The target is UPF0235 protein A3I24_02115, from the bacterial candidate phyla, taken here as this sequence, which may be one domain of it: MIIQVKAKPASKEEKIIKISEKEFEVWVKESPIQGRANMAIIKALADYFKVPSSAVRIISGYTSRLKVLSIEGK

The starting binder is an antibody Fv: VH: QVQLVQSGAEVKKPGASVKVSCKASGYNVNDLMIHWVRQAPGQGLEWMGYIVVNVGVTKYNEKFKGKATMTSDTSASTAYMELSSLRSDDTAVYYCAREGDYSGALAYWGQGTTVTVSS VL: DIVMTQSPSTLSASVGDRVTITCKASQSIDDELAWYQQKPGKAPKLLISDASNLASGVPSRFSGSGSGTEFTLTISSLQPDDFATYFCQQDHSFPSTFGQGTKLEIK

Backbone model:
Amino acid sequence: MIIQVKAKPASKEEKIIKISEKEFEVWVKESPIQGRANMAIIKALADYFKVPSSAVRIISGYTSRLKVLSIEGK
Amino acid sequence: QVQLVQSGAEVKKPGASVKVSCKASGYNVNDLMIHWVRQAPGQGLEWMGYIVVNVGVTKYNEKFKGKATMTSDTSASTAYMELSSLRSDDTAVYYCAREGDYSGALAYWGQGTTVTVSS
Amino acid sequence: DIVMTQSPSTLSASVGDRVTITCKASQSIDDELAWYQQKPGKAPKLLISDASNLASGVPSRFSGSGSGTEFTLTISSLQPDDFATYFCQQDHSFPSTFGQGTKLEIK
């Protein structure tokens, strides 16, 4: 499954907002520095979809607030 | 250094279509998301949508669904926008733009493509 | 859609003046606001991202402030190169929307 994510790094709270079946807003406390926000986004989405972290991959937008991810097994 | 170079100006009659291109350089294609913004004569700026070039995923402003179709060619680092069933009120400058790193703001802009629709 | 309202629509000023342009959002956009400068026949140029972050290569006389629904762009000492049209843009919610613009003219 391919999803679009609007990332909100360095937030005061953690949450996932479902915008549509394939569109999400993901808030993480981690800053984007050294890929910390990206790792937190992967973990949050893995927990949300109940899959291992290895099943969640960023396929576009590594340095962008707008990302495209693949979710294996969905 | 990031550059966005657009195709040249177009003059079209009502009912025709036009395809505007935006070629990106100085950027990793796996991190290339191109926004399209229009500016009608004497008017402000309107966000039309974006395309993720390496995947082809799109997001449209509802106002332009059915009017605009965004596509991409990953190997050419190029985004395209086709406008169909042109009318005189489609006359505008069409810009492509890309976000700055770790920002939602549009840091890089193409030079614009003027599309003129007249009978 | 989030409506962005700029004031004033036109501003006359002299070189050396301090000028302020205001942008109001119809609902909270946190700090997800950008400011652009546009000269006739040219593409917009990014000045400020995330309400207050100065873009690369932009002179320090430009500054931005605000959060929530009200934002300002300030030019501390107006230079001849600063006469242009200024736009704000929110990127908090889709569709992204721009203010109607503020034209800054020579007095």

The prefixes H: and L: mark the binder's heavy and light chains, each numbered sequentially, and residues without a prefix belong to the target. All structures and binding outcomes here are computed predictions, and none comes from an assay.

The site combines several strands with a loop running from Gly61 to Arg65. The heavy chain hydrogen-bonds to this loop and covers the hydrophobic strand residues Ile59, Leu66 and Val68. The light chain sets acidic side chains against Lys6, Lys8 and Arg65. Each candidate makes one replacement in the reference, the best design so far, and is compared with it.

The first candidate carries H:Val52Thr in CDR-H2, where valine rests against Val68. It is superior by the score and becomes the reference. Threonine keeps the Val68 contact and adds one with Ser60, although a hydrogen bond from the L:His92 backbone to Lys6 disappears. Threonine has nearly the shape of valine, with a hydroxyl in place of a methyl, which probably suits a position between a hydrophobic and a polar neighbor.

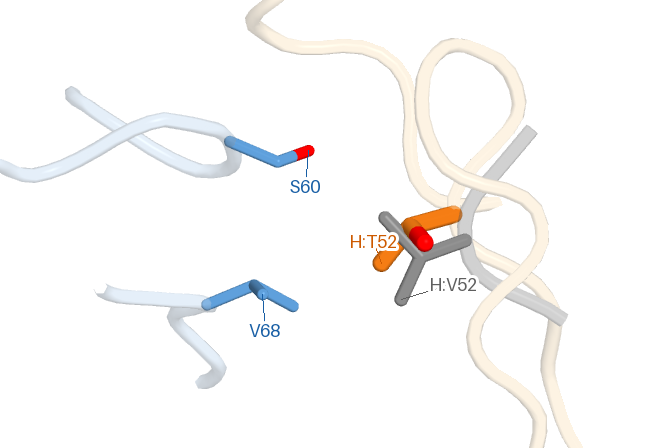
H:Val52Thr is shown with the old side chain in gray, the new one in orange, and target residues Ser60 and Val68 in blue. Only one of the repeated predictions is pictured each time, with dashes for its possible hydrogen bonds; some don't hold up in repeat predictions, and the text doesn't count them.

In CDR-L3, L:His92Phe replaces a histidine that hydrogen-bonds to Lys8. The score rates this candidate superior, and the replacement is carried forward. Phenylalanine lies against Lys8 and Trp27, while its backbone hydrogen-bonds to Lys8. The likely advantage is that a nonpolar ring fits the surface formed by the indole of tryptophan and the hydrocarbon stem of lysine.

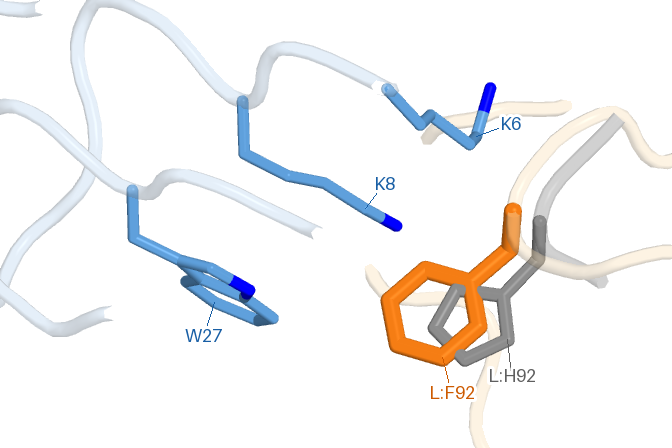
L:His92Phe is shown with target residues Lys6, Lys8 and Trp27.

L:Asp30Asn removes the charge from a CDR-L1 residue that only grazes Trp27. The candidate is level with the reference and is not kept. Asparagine is just as peripheral, and the salt bridge between L:Glu32 and Lys6 is lost. Neither side chain seems to engage the target enough for the choice to matter.

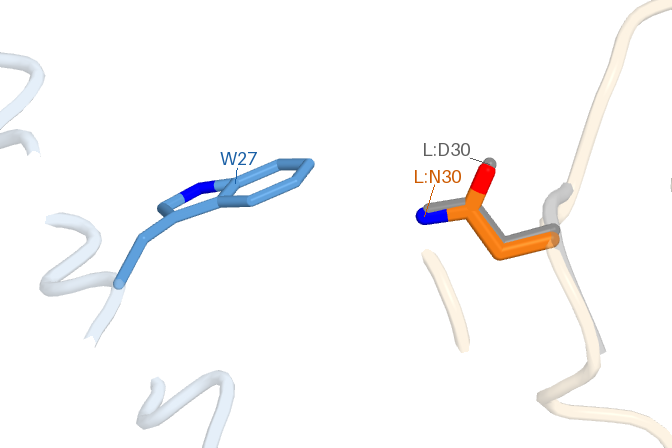
L:Asp30Asn is shown beside target residue Trp27.

H:Tyr50Ser alters a CDR-H2 tyrosine that hydrogen-bonds to Gln4 and covers Leu66. By the score the result is inferior, so tyrosine stays. Serine loses the Gln4 bond and scarcely reaches Leu66. Elsewhere, H:Glu99 shifts its packing from Leu66 to Ser64, H:Lys59 no longer packs against Glu23, and L:Glu32 loses its bridge to Lys6. Removing the ring probably leaves a gap over the hydrophobic part of the site.

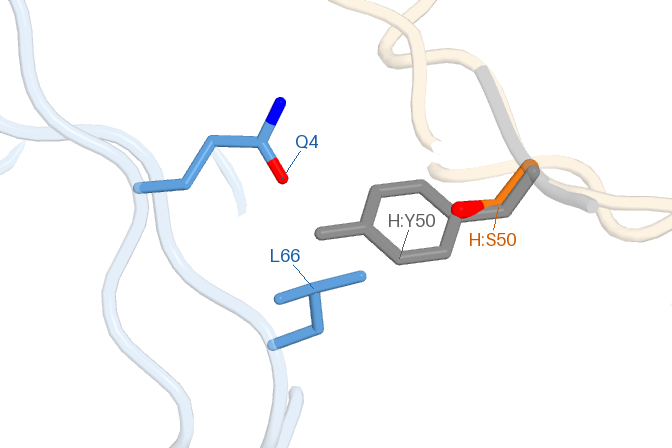
H:Tyr50Ser is shown with target residues Gln4 and Leu66.

In CDR-H3, H:Glu99Trp replaces a glutamate that hydrogen-bonds to Ser64 and touches Leu66. This candidate is far inferior by the score and is discarded. Tryptophan contacts Arg65 and Leu66 but makes no bond to Ser64. A hydrogen bond from H:Arg98 to Thr63 and the packing of L:Phe92 against Lys8 also go, though H:Asp31 gains a bond to the Gly61 backbone. The bulky indole plausibly both deprives the target loop of a polar partner and disturbs the surrounding fit.

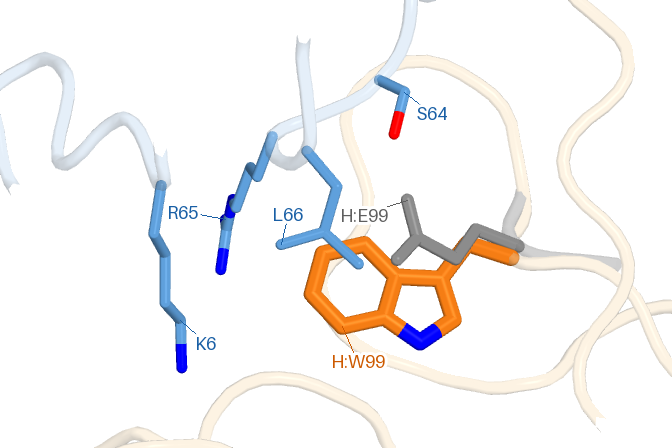
H:Glu99Trp is shown with target residues Lys6, Ser64, Arg65 and Leu66.

Further along CDR-H3, H:Asp101Ser shortens a residue that both hydrogen-bonds to Thr63 and packs against it. The score is essentially unchanged, and the reference stands. Serine makes only glancing contact with Thr63, and H:Glu99 loses its contact with Leu66. The aspartate's bond may bring little net benefit, as is common where water can serve as an alternative partner.

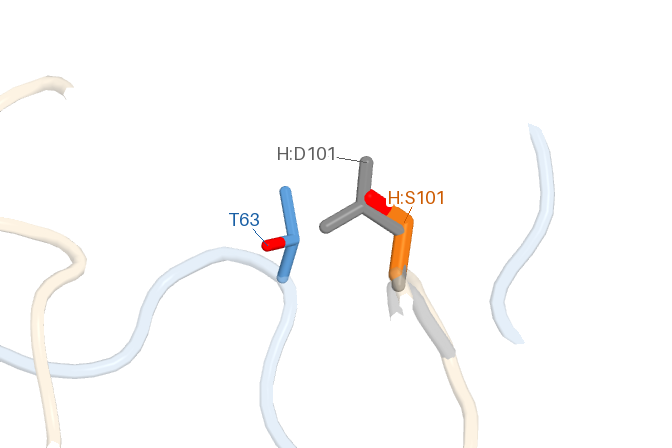
H:Asp101Ser is shown beside target residue Thr63.

L:Glu32Trp changes a CDR-L1 glutamate that forms salt bridges with Lys6 and Lys8 and lies along the latter. The candidate proves comparable to the reference and is not adopted. Tryptophan packs against Lys6, Lys8 and Arg65, while the contact of H:Glu99 with Leu66 again lapses. Aromatic rings can associate favorably with long cationic side chains, so the new packing may offset the lost charge pairs.

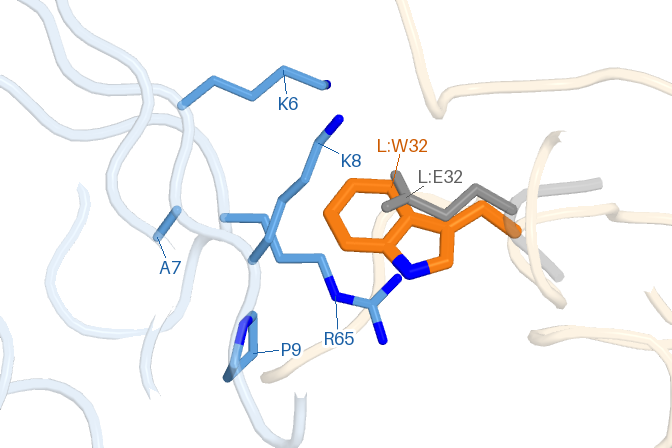
L:Glu32Trp is shown with the target stretch from Lys6 to Pro9 and with Arg65.

H:Asp101Met puts a flexible, nonpolar side chain in place of the aspartate bonded to Thr63. The score hardly separates the two designs, and aspartate remains. Methionine touches Thr63 without a hydrogen bond, and H:Glu99 parts from Leu66. Together with the serine result, this suggests that the position needs neither its charge nor that bond.

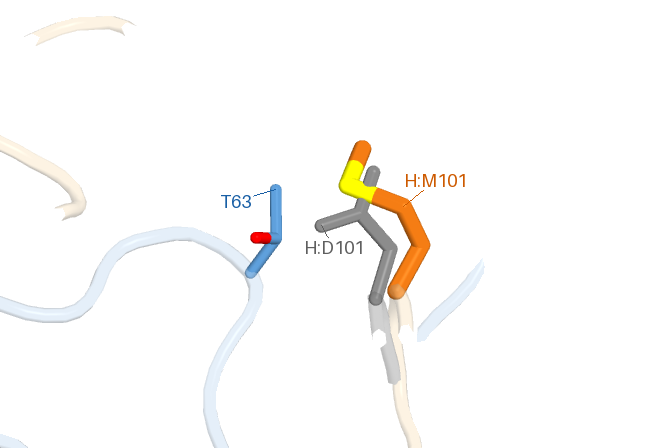
H:Asp101Met is shown beside target residue Thr63.

With L:Glu32Asp, the acid that bridges Lys6 and Lys8 becomes one methylene shorter. The outcome is about even, leaving the reference as it is. Aspartate pairs with Lys8 and Arg65, and H:Met33 gains a contact with Ser60. The basic cluster appears to offer several arrangements of similar value, whether to an acid or to an aromatic ring.

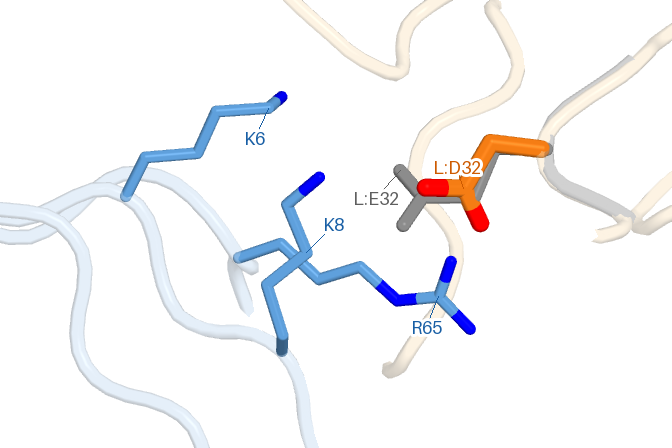
L:Glu32Asp is shown with target residues Lys6, Lys8 and Arg65.

L:Phe92Val exchanges the ring lying against Lys8 and Trp27 for a small branched side chain. The candidate is inferior by the score, and phenylalanine is retained. Valine packs against neither residue, and its backbone bonds to Lys6 instead of Lys8. Packing is also lost between L:Phe94 and Lys6, H:Lys59 and Glu23, and H:Glu99 and Leu66. Since histidine and valine both fall short of phenylalanine, the position seems to need reach and hydrophobicity together.

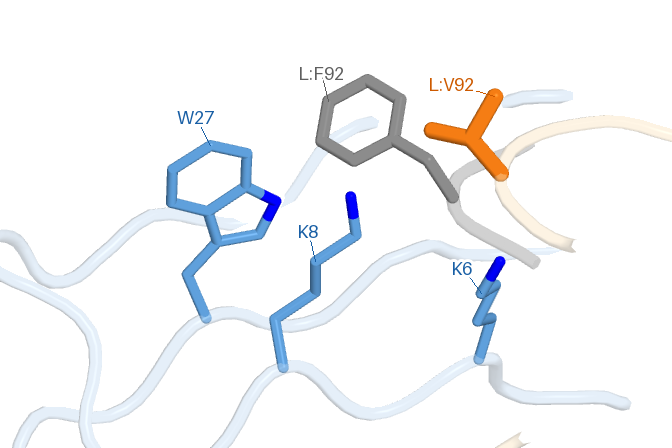
L:Phe92Val is shown with target residues Lys6, Lys8 and Trp27.

H:Thr52Asn places an amide where threonine contacts Ser60 and Val68. By the score the two are on a par, so threonine stays. Asparagine hydrogen-bonds to Ser60 and still touches Val68. However, H:Asn54 loses its bond to the Ile59 backbone, and H:Asp31 gives up its packing and backbone bond with Thr63 for a bond to the Gly61 backbone. A compact polar residue appears to suit this spot, with the new bond perhaps balanced by the losses nearby.

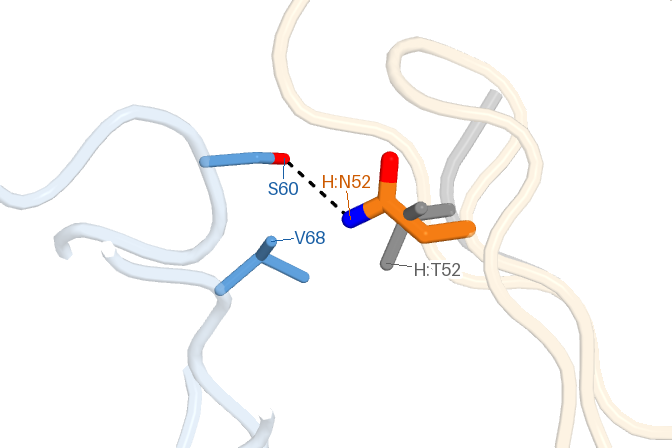
H:Thr52Asn is shown with target residues Ser60 and Val68.

Also in CDR-H2, H:Val57Trp enlarges a residue that sits against Gln4 and Val68. The score shows no clear change, and the replacement is set aside. Tryptophan keeps both contacts and extends to Ile2, Ile3 and Lys22. H:Met33 and H:Tyr50 also gain packing, but the H:Thr58 backbone loses its hydrogen bond to Gln4. That loss may cancel the gains; in any case, a wider footprint does not by itself improve predicted binding.

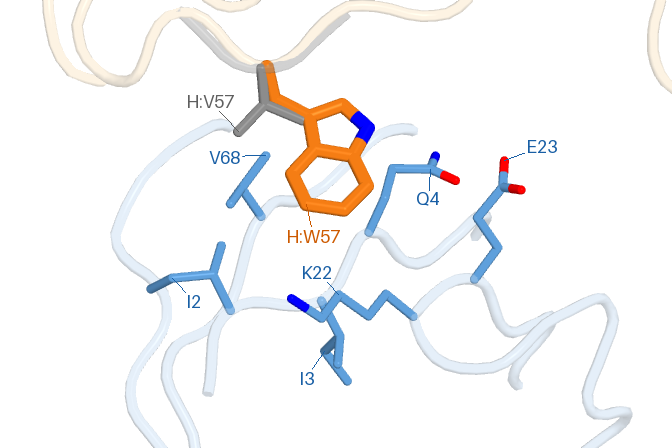
H:Val57Trp is shown with target residues Ile2, Ile3, Gln4, Lys22, Glu23 and Val68.

H:Tyr102Gly removes the side chain of a CDR-H3 residue that packs against Pro32 and Thr63 and bonds to Thr63 backbone to backbone. The candidate is roughly equivalent by the score and is not carried forward. Glycine preserves the backbone bond and adds another from its backbone to Arg65, while the ring contacts vanish, as does the packing of H:Asp31 against Gly61. The main chain may do most of the useful work at this position.

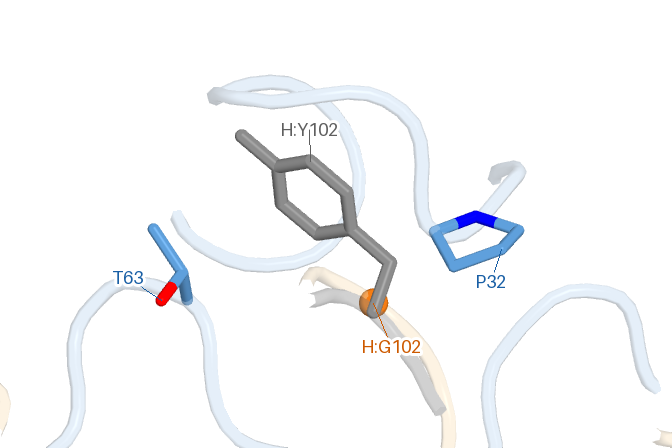
H:Tyr102Gly is shown with target residues Pro32 and Thr63.

In CDR-H1, H:Met33Asn replaces a methionine that leans on Leu66. Superior by the score, this candidate becomes the reference. Asparagine hydrogen-bonds to Ser64 and to the Leu66 backbone. The bond from H:Tyr50 to Gln4 is lost, along with the packing of H:Thr52 against Ser60 and of H:Val57 against Val68. An amide can both donate and accept hydrogen bonds, and satisfying polar groups where the target loop joins the strand probably outweighs these losses.

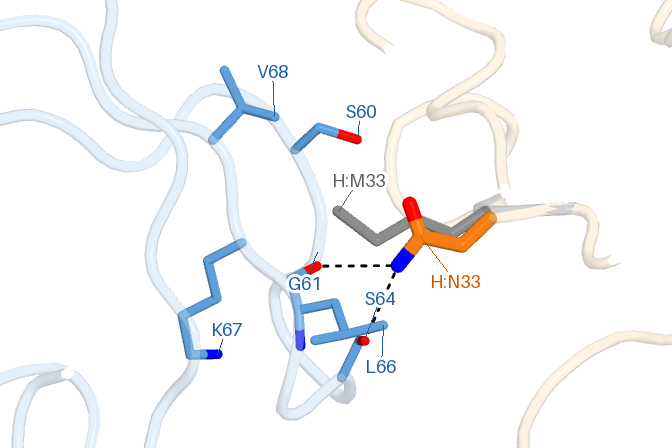
H:Met33Asn is shown with target residues Ser60, Gly61, Ser64, Leu66, Lys67 and Val68.

H:Asn30Asp adds a charge to a CDR-H1 residue whose backbone hydrogen-bonds to Ser60 and Gly61. The score stays about where it is, and so asparagine is kept. Both bonds persist, as might be expected of contacts that do not use the side chain. A salt bridge appears between L:Asp91 and Lys6 without evident benefit.

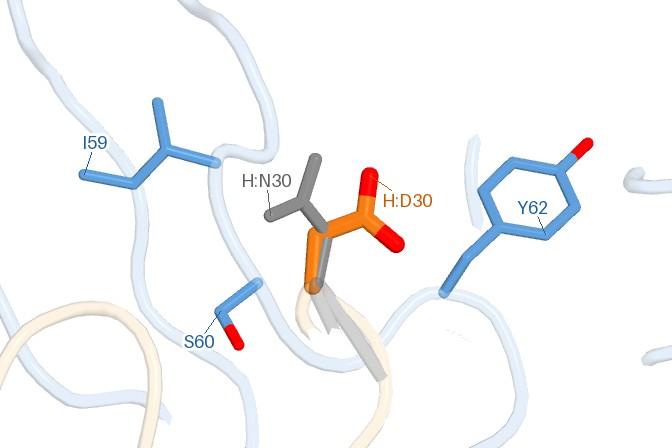
H:Asn30Asp is shown with target residues Ile59, Ser60 and Tyr62.

H:Ser103Arg changes a CDR-H3 serine that lightly brushes Thr63 and Arg65. The candidate is neither superior nor inferior by the score, and the reference holds. Arginine brings its positive charge close to Arg65, while the H:Tyr102 backbone gains a hydrogen bond to that same residue. The repulsion may be screened by solvent or offset by the bond; the contacts do not settle which.

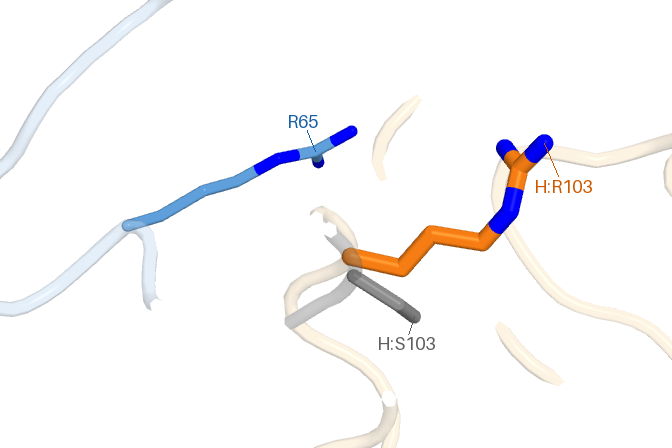
H:Ser103Arg is shown beside target residue Arg65.

The best design overall combines H:Val52Thr, L:His92Phe and H:Met33Asn. It is far superior to the starting design by the score, and its interface is predicted with confidence.

Its sequence is: VH: QVQLVQSGAEVKKPGASVKVSCKASGYNVNDLNIHWVRQAPGQGLEWMGYITVNVGVTKYNEKFKGKATMTSDTSASTAYMELSSLRSDDTAVYYCAREGDYSGALAYWGQGTTVTVSS VL: DIVMTQSPSTLSASVGDRVTITCKASQSIDDELAWYQQKPGKAPKLLISDASNLASGVPSRFSGSGSGTEFTLTISSLQPDDFATYFCQQDFSFPSTFGQGTKLEIK

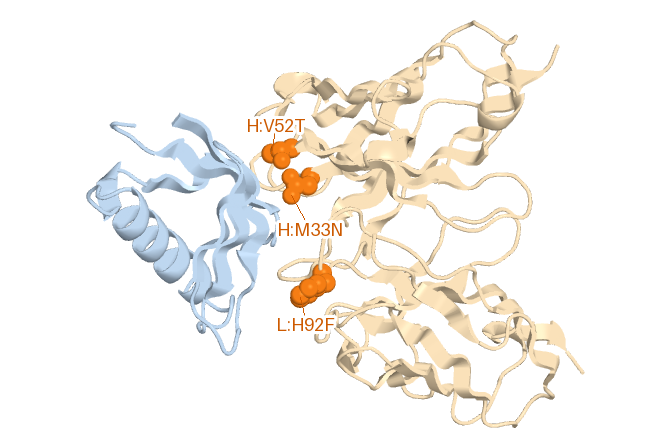
The whole final complex is shown with the target in pale blue, the binder in pale orange, and the side chains that differ from the start as orange spheres.

Against this target, the predictions favor polar partners for the stretch from Ser60 to the Leu66 backbone: asparagine at H:33 and glutamate at H:99, both bonded to Ser64, and a compact polar residue such as threonine or asparagine at H:52. They also favor aromatic rings on two nonpolar patches, with tyrosine at H:50 over Leu66 and phenylalanine at L:92 against Lys8 and Trp27. The modelled interface further includes hydrogen bonds from H:Asp31 and H:Asn54, packing by H:Val55 and L:Phe94, and salt bridges from H:Lys59 to Glu23 and from L:Asp50 to Arg65, although no replacement tests these positions.

There is latitude at H:30 and H:102, which bond through their backbones, and at L:32, where either acid or tryptophan serves. The replacements tried at L:30, H:57, H:101 and H:103 likewise make little difference. What the predictions disfavor is shrinking the rings at H:50 or L:92 to small side chains, or putting a bulky aromatic in place of the glutamate at H:99.